Antibody Fv variants against polyribonucleotide nucleotidyltransferase

Target, bacterial polyribonucleotide nucleotidyltransferase: MKIAATDGDKAQHAIRRIEEITAEIEVGRIYNGKVTRIVDFGAFVAIGGGKEGLVHISQIADKRVEKVTDYLQMGQEVPVKVLEVDRQGRVRLSIKEATEQTPSAAAPEAPAAEQGE

Starting Fv, numbered sequentially along each chain: VH: QVQLVQSGAEVKKPGASVKVSCKGSGYNFRVYVIHWVRQAPGQRLEWIGEIDPDNGITYYNQKFKGRVTLTVDISASTAYMELSSLRSEDTAVYYCARLDLWVGLPSDGGVWGQGTLVTVSS VL: DVVMTQSPLSLPVTPGEPASISCRSSQSLVNSQGYNFLNWYLQKPGQSPQLLIYGASNRASGVPDRFSGSGSGTDFTLKISRVEAEDVGVYYCMQLLKLPITFGQGTKVEIK

Structure prediction before any mutation:
């Protein structure tokens, strides 16, 4: 059994490491998220695999939002786009940009099932 | 490396305005909110406001009663804070920062500019 | 605005002795999930603030284990088990649950 016997084996190991980093969270990708925490400056959103990101209040809609709770509630499912993953692994998200890339379906994102709560 | 570099010290008279610049480098400037915080001599830190460079949306501390304007120039990777109708109590070191507002995740304190001393003297 | 009140405001210490700093907020800083939106910063002479403790009790990366934070809701404490010369500076608590973000008055720790 050889761990690093050939150049091919080392190349495959390096490729898997790159793929693991890329496969975790991809910048620009849209995920189905779930709101887990709300604060005055935004919402934390779970995006699967134990990963969580922040949607800053300026990224909720394409206009200035007065209160996060006017658009979001705890447990709400919402599409989010990854803007950046920093060197600490923290994920920055945008609801506004996920909506802009998905064909415009204004009704589902804003008034969804949360209005009866 | 990730850096925020601010413009140099300013001396102003009461009633004037000052515009402090904050140039970001080593990162994607558009995706990180820039906060502004000041510290008068011997006083606590005060949050002034924030701007999202992606869209120019701002949130301000009401204490400044519309005297502050935050702007960005994306092409120059630079944020600006303009404070008008200066008073002697506006004498302070002004910081720009990428504040680290994460909760429940590891935090490294964000990135702070070196500070800009603004002196307002009559 | 959330008012943050620190005590003491001045804390002369002998190296090797413990130090304790209190921070009280005018509103609860814990959310419905039990997270505390309270950070501690140290501003060493001539430097920008640096994070010590986040979420009331978690040490930031690279912060020595002689620093510890505790408390919840409205009452928080920062402790230094044995003060070293490099620990001199002004310590601030900061709340980040509500806008505007607000800071305590600062506690100046100095060697006596």
């Amino acid at each position: 059994m050889k761990i690093a016997a050939t150049d091919g084996d080392k190349a495959q190991h390096a490729i898997r490491r790159i793929e693991e980093i890329t496969a975790e969270i991809e910048v620009g990708r849209i995920y189905n998220g779930k709101v887990t925490r709300i604060v005055d400056f935004g919402a934390f959103v779970a995006i699967g695999g134990g990963k969580e990101g922040l949607v800053h209040i300026s990224q909720i809609a394409d206009k200035r939002v007065e209160k996060v709770t006017d658009y979001l509630q705890m447990g709400q499912e919402v599409p989010v786009k990854v803007l950046e993953v920093d060197r600490q692994g923290r994920v920055r998200l945008s609801i506004k940009e996920a909506t802009e890339q998905t064909p415009s379906a204004a009704a589902p994102e804003a008034p969804a099932a949360e209005q009866g709560e | 490396q990730v850096q925020l570099v601010q413009s140099g010290a300013e001396v102003k008279k009461p009633g004037a305005s000052v515009k402090v610049s904050c140039k970001g480098s080593g990162y994607n400037f558009r995706v990180y909110v820039i906060h502004w915080v000041r510290q008068a001599p011997g006083q606590r830190l005060e949050w002034i406001g924030e701007i999202d460079p992606d869209n120019g949306i701002t949130y301000y501390n009401q204490k400044f009663k519309g005297r502050v304007t935050l702007t960005v120039d994306i092409s120059a990777s630079t944020a600006y804070m303009e404070l008008s109708s200066l008073r002697s109590e506006d004498t302070a070191v002004y910081y720009c920062a990428r504040l680290d507002l994460w909760v429940g995740l590891p935090s490294d304190g964000g990135v702070w500019g070196q500070g800009t001393l603004v002196t307002v003297s009559s | 605005d959330v008012v943050m009140t620190q005590s003491p405001l001045s804390l002369p210490v002998t190296p090797g002795e413990p130090a304790s700093i209190s921070c009280r907020s005018s509103q609860s800083l814990v959310n419905s999930q039990g997270y505390n939106f309270l950070n501690w910063y140290l501003q060493k002479p001539g430097q920008s603030p640096q994070l010590l403790i986040y979420g009331a009790s978690n040490r930031a990366s690279g912060v020595p284990d002689r620093f510890s934070g505790s408390g919840s809701g409205t009452d928080f404490t920062l402790k230094i088990s044995r003060v070293e010369a490099e620990d001199v500076g002004v310590y601030y608590c900061m709340q980040l649950l509500k806008l505007p973000i607000t800071f305590g008055q600062g506690t100046k720790v100095e060697i006596k």

All structures here are computed, and the effects on binding are predictions that no experiment has tested.

Design 1. Checked VH Asp52Thr + Val103Glu + Leu105Tyr in silico; it looks like a large downgrade from the starting template. There, Asp52 in CDR-H2 hydrogen-bonds to target Ser58 and Gln59. In CDR-H3, the Val103 backbone bonds to target Arg37, and Leu105 rests against target Arg90. The variant cannot be placed reliably on the target, so its contacts are unknown and the loss cannot be assigned to one mutation. The template stays.

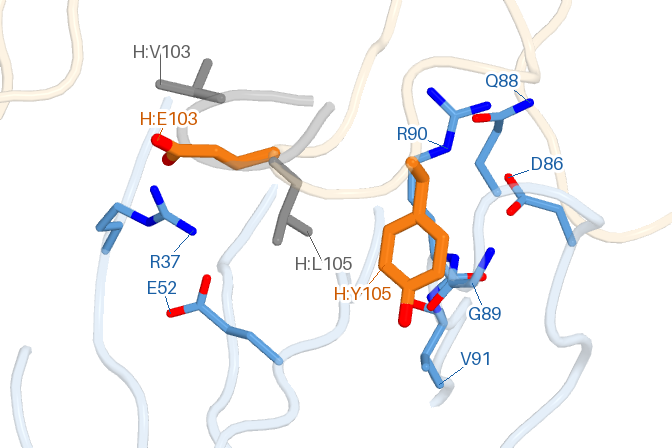
VH Leu105Tyr + Val103Glu laid onto the template's pose, with old side chains gray, new ones orange, and target residues including Arg37, Gln88 and Arg90 blue. In every panel, a dashed line is a polar contact in that particular model; the discussion ignores those that don't recur across predictions.

Design 2. All told, the VL Leu97Ile variant is predicted to bind about as well as the template. This CDR-L3 residue keeps its backbone-to-backbone hydrogen bond with target Asp40 but stops touching target Val39. Elsewhere, VL Gln33 picks up contact with target Met74. A main-chain bond needs no particular side chain, which may explain the tolerance. Leu97 is retained.

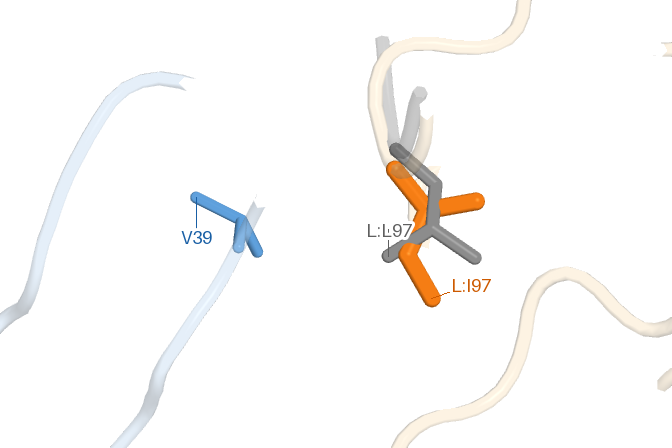
VL Leu97Ile beside target Val39.

Design 3. Relative to the template, VL Leu96Phe improves predicted binding. Both leucine and phenylalanine at this CDR-L3 position lie against target Phe41, and VH Trp102 loses its contact with target Val91. No new partner accounts for the gain, though a broad aromatic ring plausibly fits against Phe41 better than a branched aliphatic chain does. This design becomes the template.

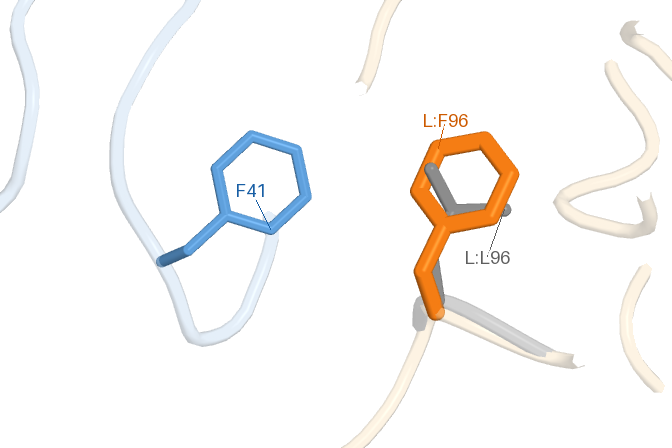
VL Leu96Phe beside target Phe41.

Design 4. For VH Asp54Ser + VL Tyr35Asn + VL Phe37Tyr, the predicted outcome is a gain of affinity. In CDR-H2, Ser54 keeps the hydrogen bond to target Gln59, while shedding aspartate's salt bridge with target Lys96 and its closeness to the like-charged target Glu97. VH Arg30 now pairs with Glu97, and VH Trp102 regains target Val91. In CDR-L1, Asn35 hydrogen-bonds to target Arg37 where tyrosine leaned on it, and Tyr37 preserves contact with target Val39. A neutral residue may suit the mixed charges near VH position 54, but no mutation is tested alone. All three are carried forward.

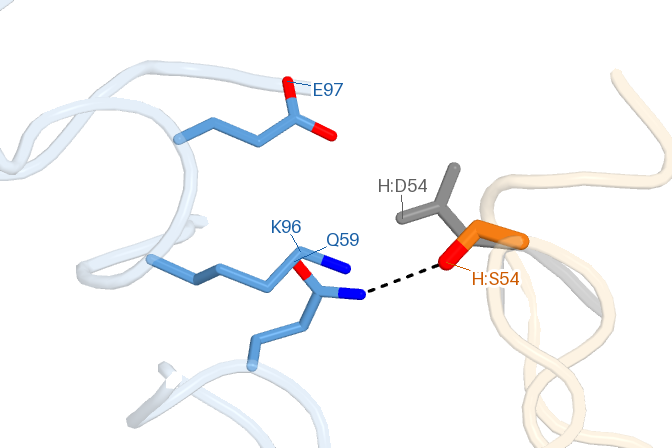
VH Asp54Ser with target Gln59, Lys96 and Glu97.

Design 5. Checked VH Tyr59Trp + VH Pro106Tyr + VL Leu99Met in silico; it looks like a steep downgrade. Tyr59 in CDR-H2 lies across target Ile57, Ser58 and Arg64 and hydrogen-bonds to the backbone of target Val65. Tryptophan keeps only Ile57. In CDR-H3, Pro106 grazes target Gln88 and Arg90, whereas Tyr106 presses against Gln88 and bonds to Arg90 through its own backbone. Met99 in CDR-L3 keeps leucine's contacts with target Asp40, but VL Leu97 loses its backbone bond there. The contacts lost at VH position 59 are a plausible cause, though not an isolated one. The template is unchanged.

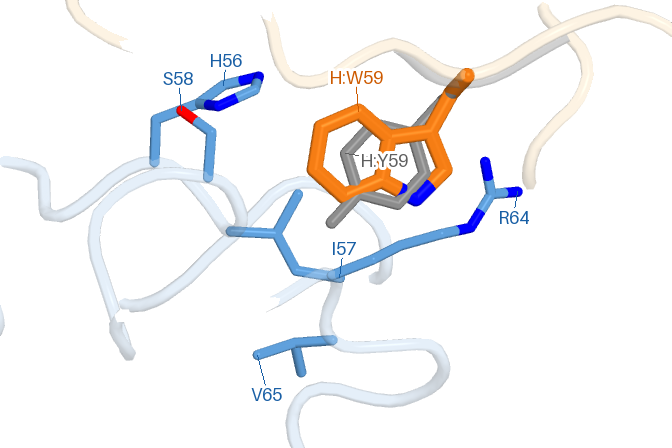
VH Tyr59Trp with target His56, Ile57, Ser58, Arg64 and Val65.

Design 6. All told, the VH Asp108Gln variant is expected to bind more weakly. Asp108 in CDR-H3 forms a salt bridge with target Arg90, touches target Gln88 and sits near the negative target Asp86. Neutral glutamine keeps only the Gln88 contact. The attraction to Arg90 appears to be worth more than relief from repulsion by Asp86, and Asp108 stays.

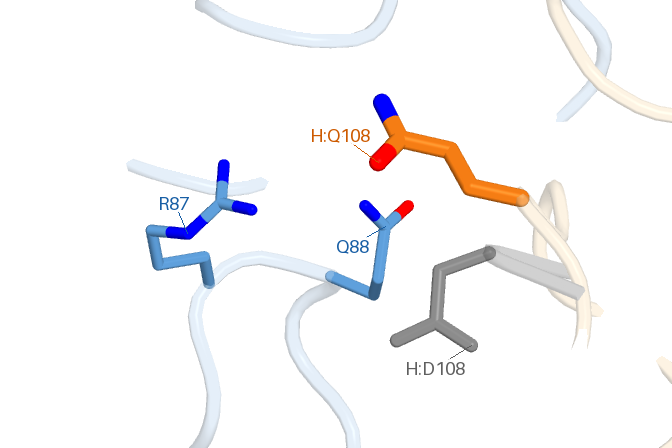
VH Asp108Gln with target Arg87 and Gln88, the template laid onto the variant's pose.

Design 7. What VH Val103Pro does to predicted binding is essentially nothing. The backbone hydrogen bond from this CDR-H3 position to target Arg37 disappears, and the proline ring settles against target Phe44. Neighboring VH Trp102 loses touch with target Val91. The new nonpolar contact may roughly offset these losses. The template keeps valine.

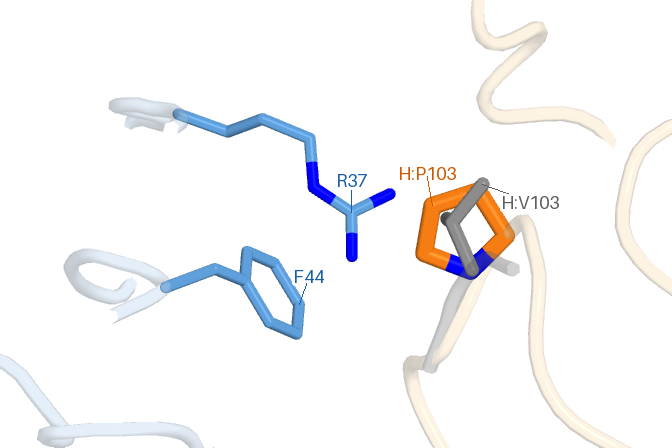
VH Val103Pro with target Arg37 and Phe44.

Design 8. For VH Ile57Leu + VH Leu101Ile + VL Phe96Tyr, the predicted outcome is a large loss of affinity. In CDR-H2, Leu57 still meets target Ser58 but lacks isoleucine's contact with target Arg64. VH Ile101 and VL Tyr96 both remain against target Phe41, like their predecessors. These small contact changes do not readily explain so large a drop. Altered branching or an added hydroxyl could disturb a close fit, but the effects cannot be separated. None is kept.

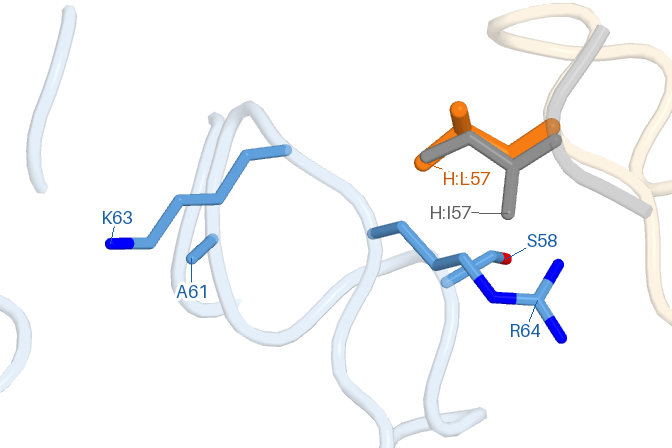
VH Ile57Leu with target Ser58, Ala61, Lys63 and Arg64.

Design 9. Checked VH Val33Asn in silico; it looks like a major downgrade. Val33 in CDR-H1 sits against target His56, which also hydrogen-bonds to VH Glu50. The variant yields no trustworthy bound arrangement, so the contacts of asparagine are unknown. Since the two side chains are similar in size, a reasonable inference is that this spot needs a nonpolar surface and accommodates an amide poorly. Val33 remains.

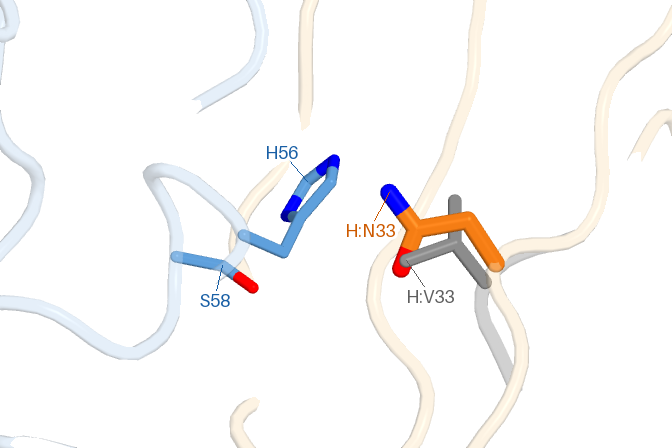
VH Val33Asn laid onto the template's pose, with target His56 and Ser58.

Design 10. All told, the VL Asn31Asp variant is predicted to bind more strongly. This CDR-L1 residue only brushes target Arg37, before and after, while VH Val31 gains contact with target Arg92 elsewhere. The local contacts do not explain the improvement. A negative charge near Arg37 may offer longer-range attraction, although no salt bridge appears. This design becomes the template.

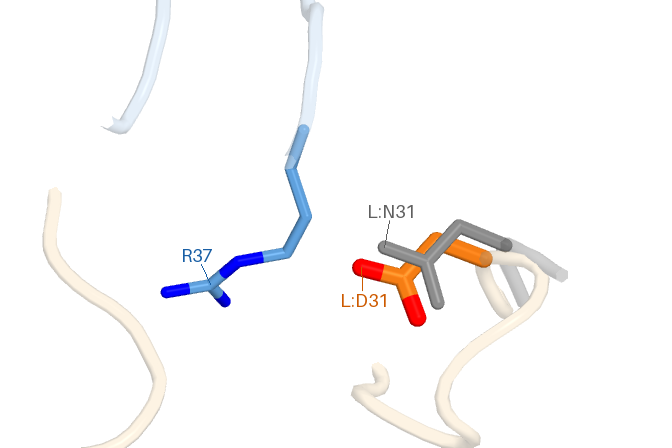
VL Asn31Asp near target Arg37.

Design 11. Relative to the template, VH Tyr32Asn does essentially nothing to computed binding. Tyr32 in CDR-H1 hydrogen-bonds to target Glu84 and lies against both Glu84 and target Arg92. Asparagine hydrogen-bonds to both but packs only against Arg92. Elsewhere, the VH Pro106 backbone gains a bond to target Arg90, and VH Val31 loses Arg92. Like charges also draw together, VH Arg98 with target Arg92 and VH Asp108 with target Asp86. Gains and losses seem to cancel, and Tyr32 stays.

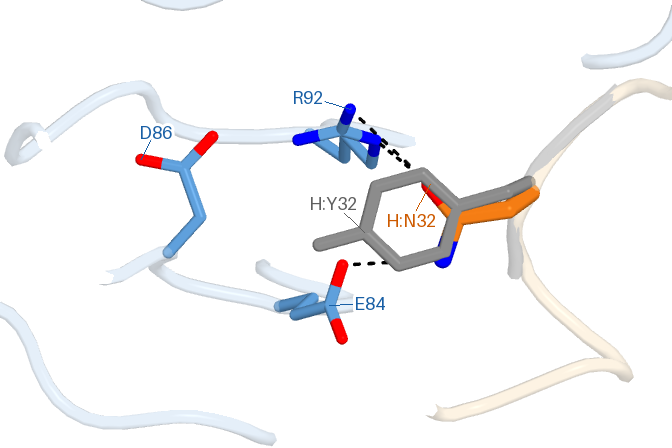
VH Tyr32Asn with target Glu84, Asp86 and Arg92.

Design 12. For VH Tyr32Arg, the prediction is no appreciable change in affinity. Arginine replaces the tyrosine hydrogen bond with salt bridges to target Glu84 and Asp86. It still touches target Arg92, but now brings a positive charge close to that residue and target Arg90. VH Val31 loses target Leu83 and Arg92, while VH Asp108 gains packing with Arg90 and nears Asp86. On a patch that interleaves acids and bases, the added attraction is probably paid for in repulsion. The template stands.

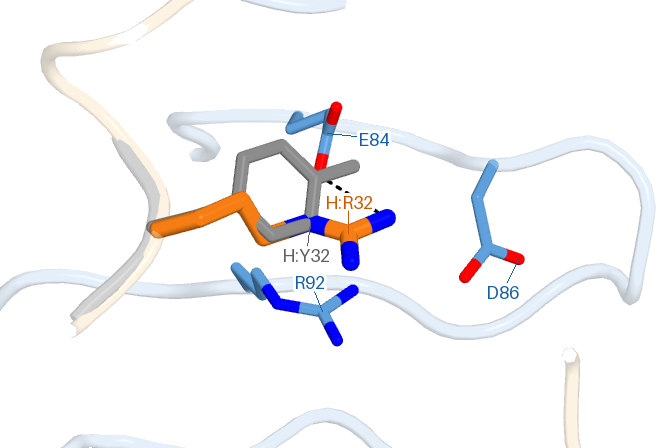
VH Tyr32Arg with target Glu84, Asp86 and Arg92.

Design 13. Checked VH Val31Lys in silico; it looks like a downgrade. Valine at this CDR-H1 position rests on target Leu83 and Arg92. Lysine keeps the Leu83 contact and hydrogen-bonds to that residue's backbone, while trading the packing against Arg92 for a bond from its own backbone. The cost of holding a long, flexible, positive side chain near an arginine may outweigh the added hydrogen bonds. The mutation is dropped.

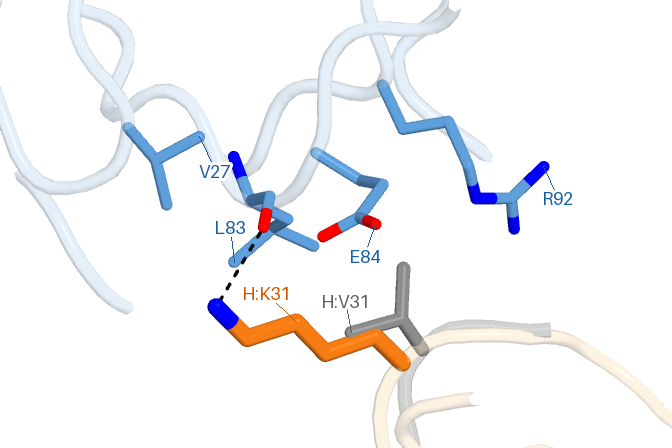
VH Val31Lys with target Val27, Leu83, Glu84 and Arg92.

Design 14. All told, the VH Tyr59Phe + VH Val103Thr + VL Tyr37Ser variant is predicted to bind far more weakly. Phe59, lacking the hydroxyl, keeps target Ile57 and Arg64 but loses target Ser58 and the bond to the target Val65 backbone. Val103, which touches target Phe44 in the current template, gives way to a threonine that hydrogen-bonds to target Arg37. VL Tyr37 covers target Val39 and Phe41, whereas the small serine makes no consistent contact. Lost packing at several sites could explain the drop, with each mutation's share unknown. None is carried forward.

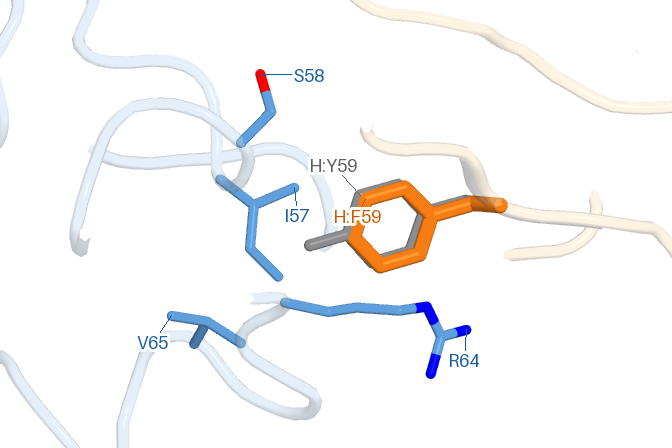
VH Tyr59Phe with target Ile57, Ser58, Arg64 and Val65.

Design 15. What VH Tyr32Phe + VH Asp52Ser + VL Leu97Val does to predicted binding is reduce it sharply. Phe32 still lies against target Glu84 and Arg92 but loses the hydrogen bond to Glu84. Ser52 keeps a hydrogen bond to target Ser58, giving up the packing there and the bond to target Gln59. The shorter VL Val97 leaves target Val39 and only skims target Asp40, and VH Val31 loses target Arg92. Each mutation removes an interaction, so any of them could contribute. The template is retained.

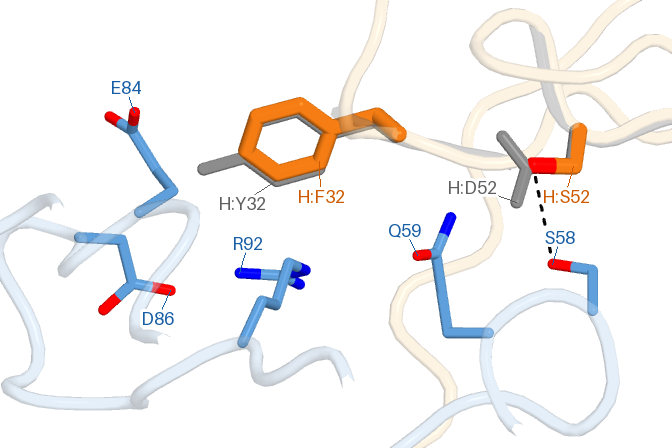
VH Tyr32Phe + Asp52Ser with target Ser58, Gln59, Glu84, Asp86 and Arg92.

Design 10 is the best overall and is predicted to bind far better than the start, with a confidently modeled interface. It carries VH Asp54Ser together with VL Asn31Asp + Tyr35Asn + Phe37Tyr + Leu96Phe.

Its sequence: VH: QVQLVQSGAEVKKPGASVKVSCKGSGYNFRVYVIHWVRQAPGQRLEWIGEIDPSNGITYYNQKFKGRVTLTVDISASTAYMELSSLRSEDTAVYYCARLDLWVGLPSDGGVWGQGTLVTVSS VL: DVVMTQSPLSLPVTPGEPASISCRSSQSLVDSQGNNYLNWYLQKPGQSPQLLIYGASNRASGVPDRFSGSGSGTDFTLKISRVEAEDVGVYYCMQFLKLPITFGQGTKVEIK

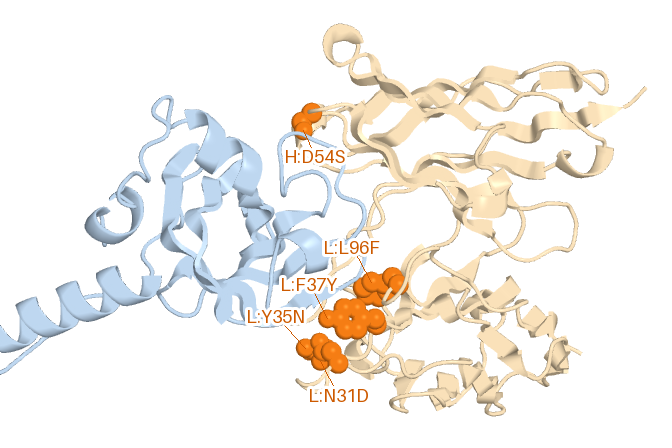
The whole final complex, with the target pale blue, the binder pale orange and side chains that differ from the start as orange spheres.

The predictions favor a binder that covers this target's nonpolar surface with aromatic and aliphatic side chains. VH Trp102, never varied here, spans target Phe44, Gly53, Leu54 and Arg90 through Arg92. VH Leu101, VL Tyr37 and VL Phe96 gather around target Phe41, with phenylalanine preferred over leucine at VL position 96. Compact valines suit VH positions 31 and 33.

Around that core, the models favor acidic residues near the target's arginines: VH Asp108 at Arg90, which VH Asp100 also engages, and VL Asp31 near Arg37. In CDR-H2 they favor keeping Asp52, Ile57 and Tyr59 along target Ile57 to Gln59 and Arg64, with a neutral Ser54, although this evidence comes only from combined mutations. There is some latitude for asparagine or arginine at VH position 32, both of which keep a polar link to target Glu84, and for VH Pro103 or VL Ile97.

The predictions argue against asparagine at VH position 33, lysine at VH position 31 and removing the charge of VH Asp108. They also warn against assuming that conservative swaps are harmless, since several together can sharply weaken modeled binding.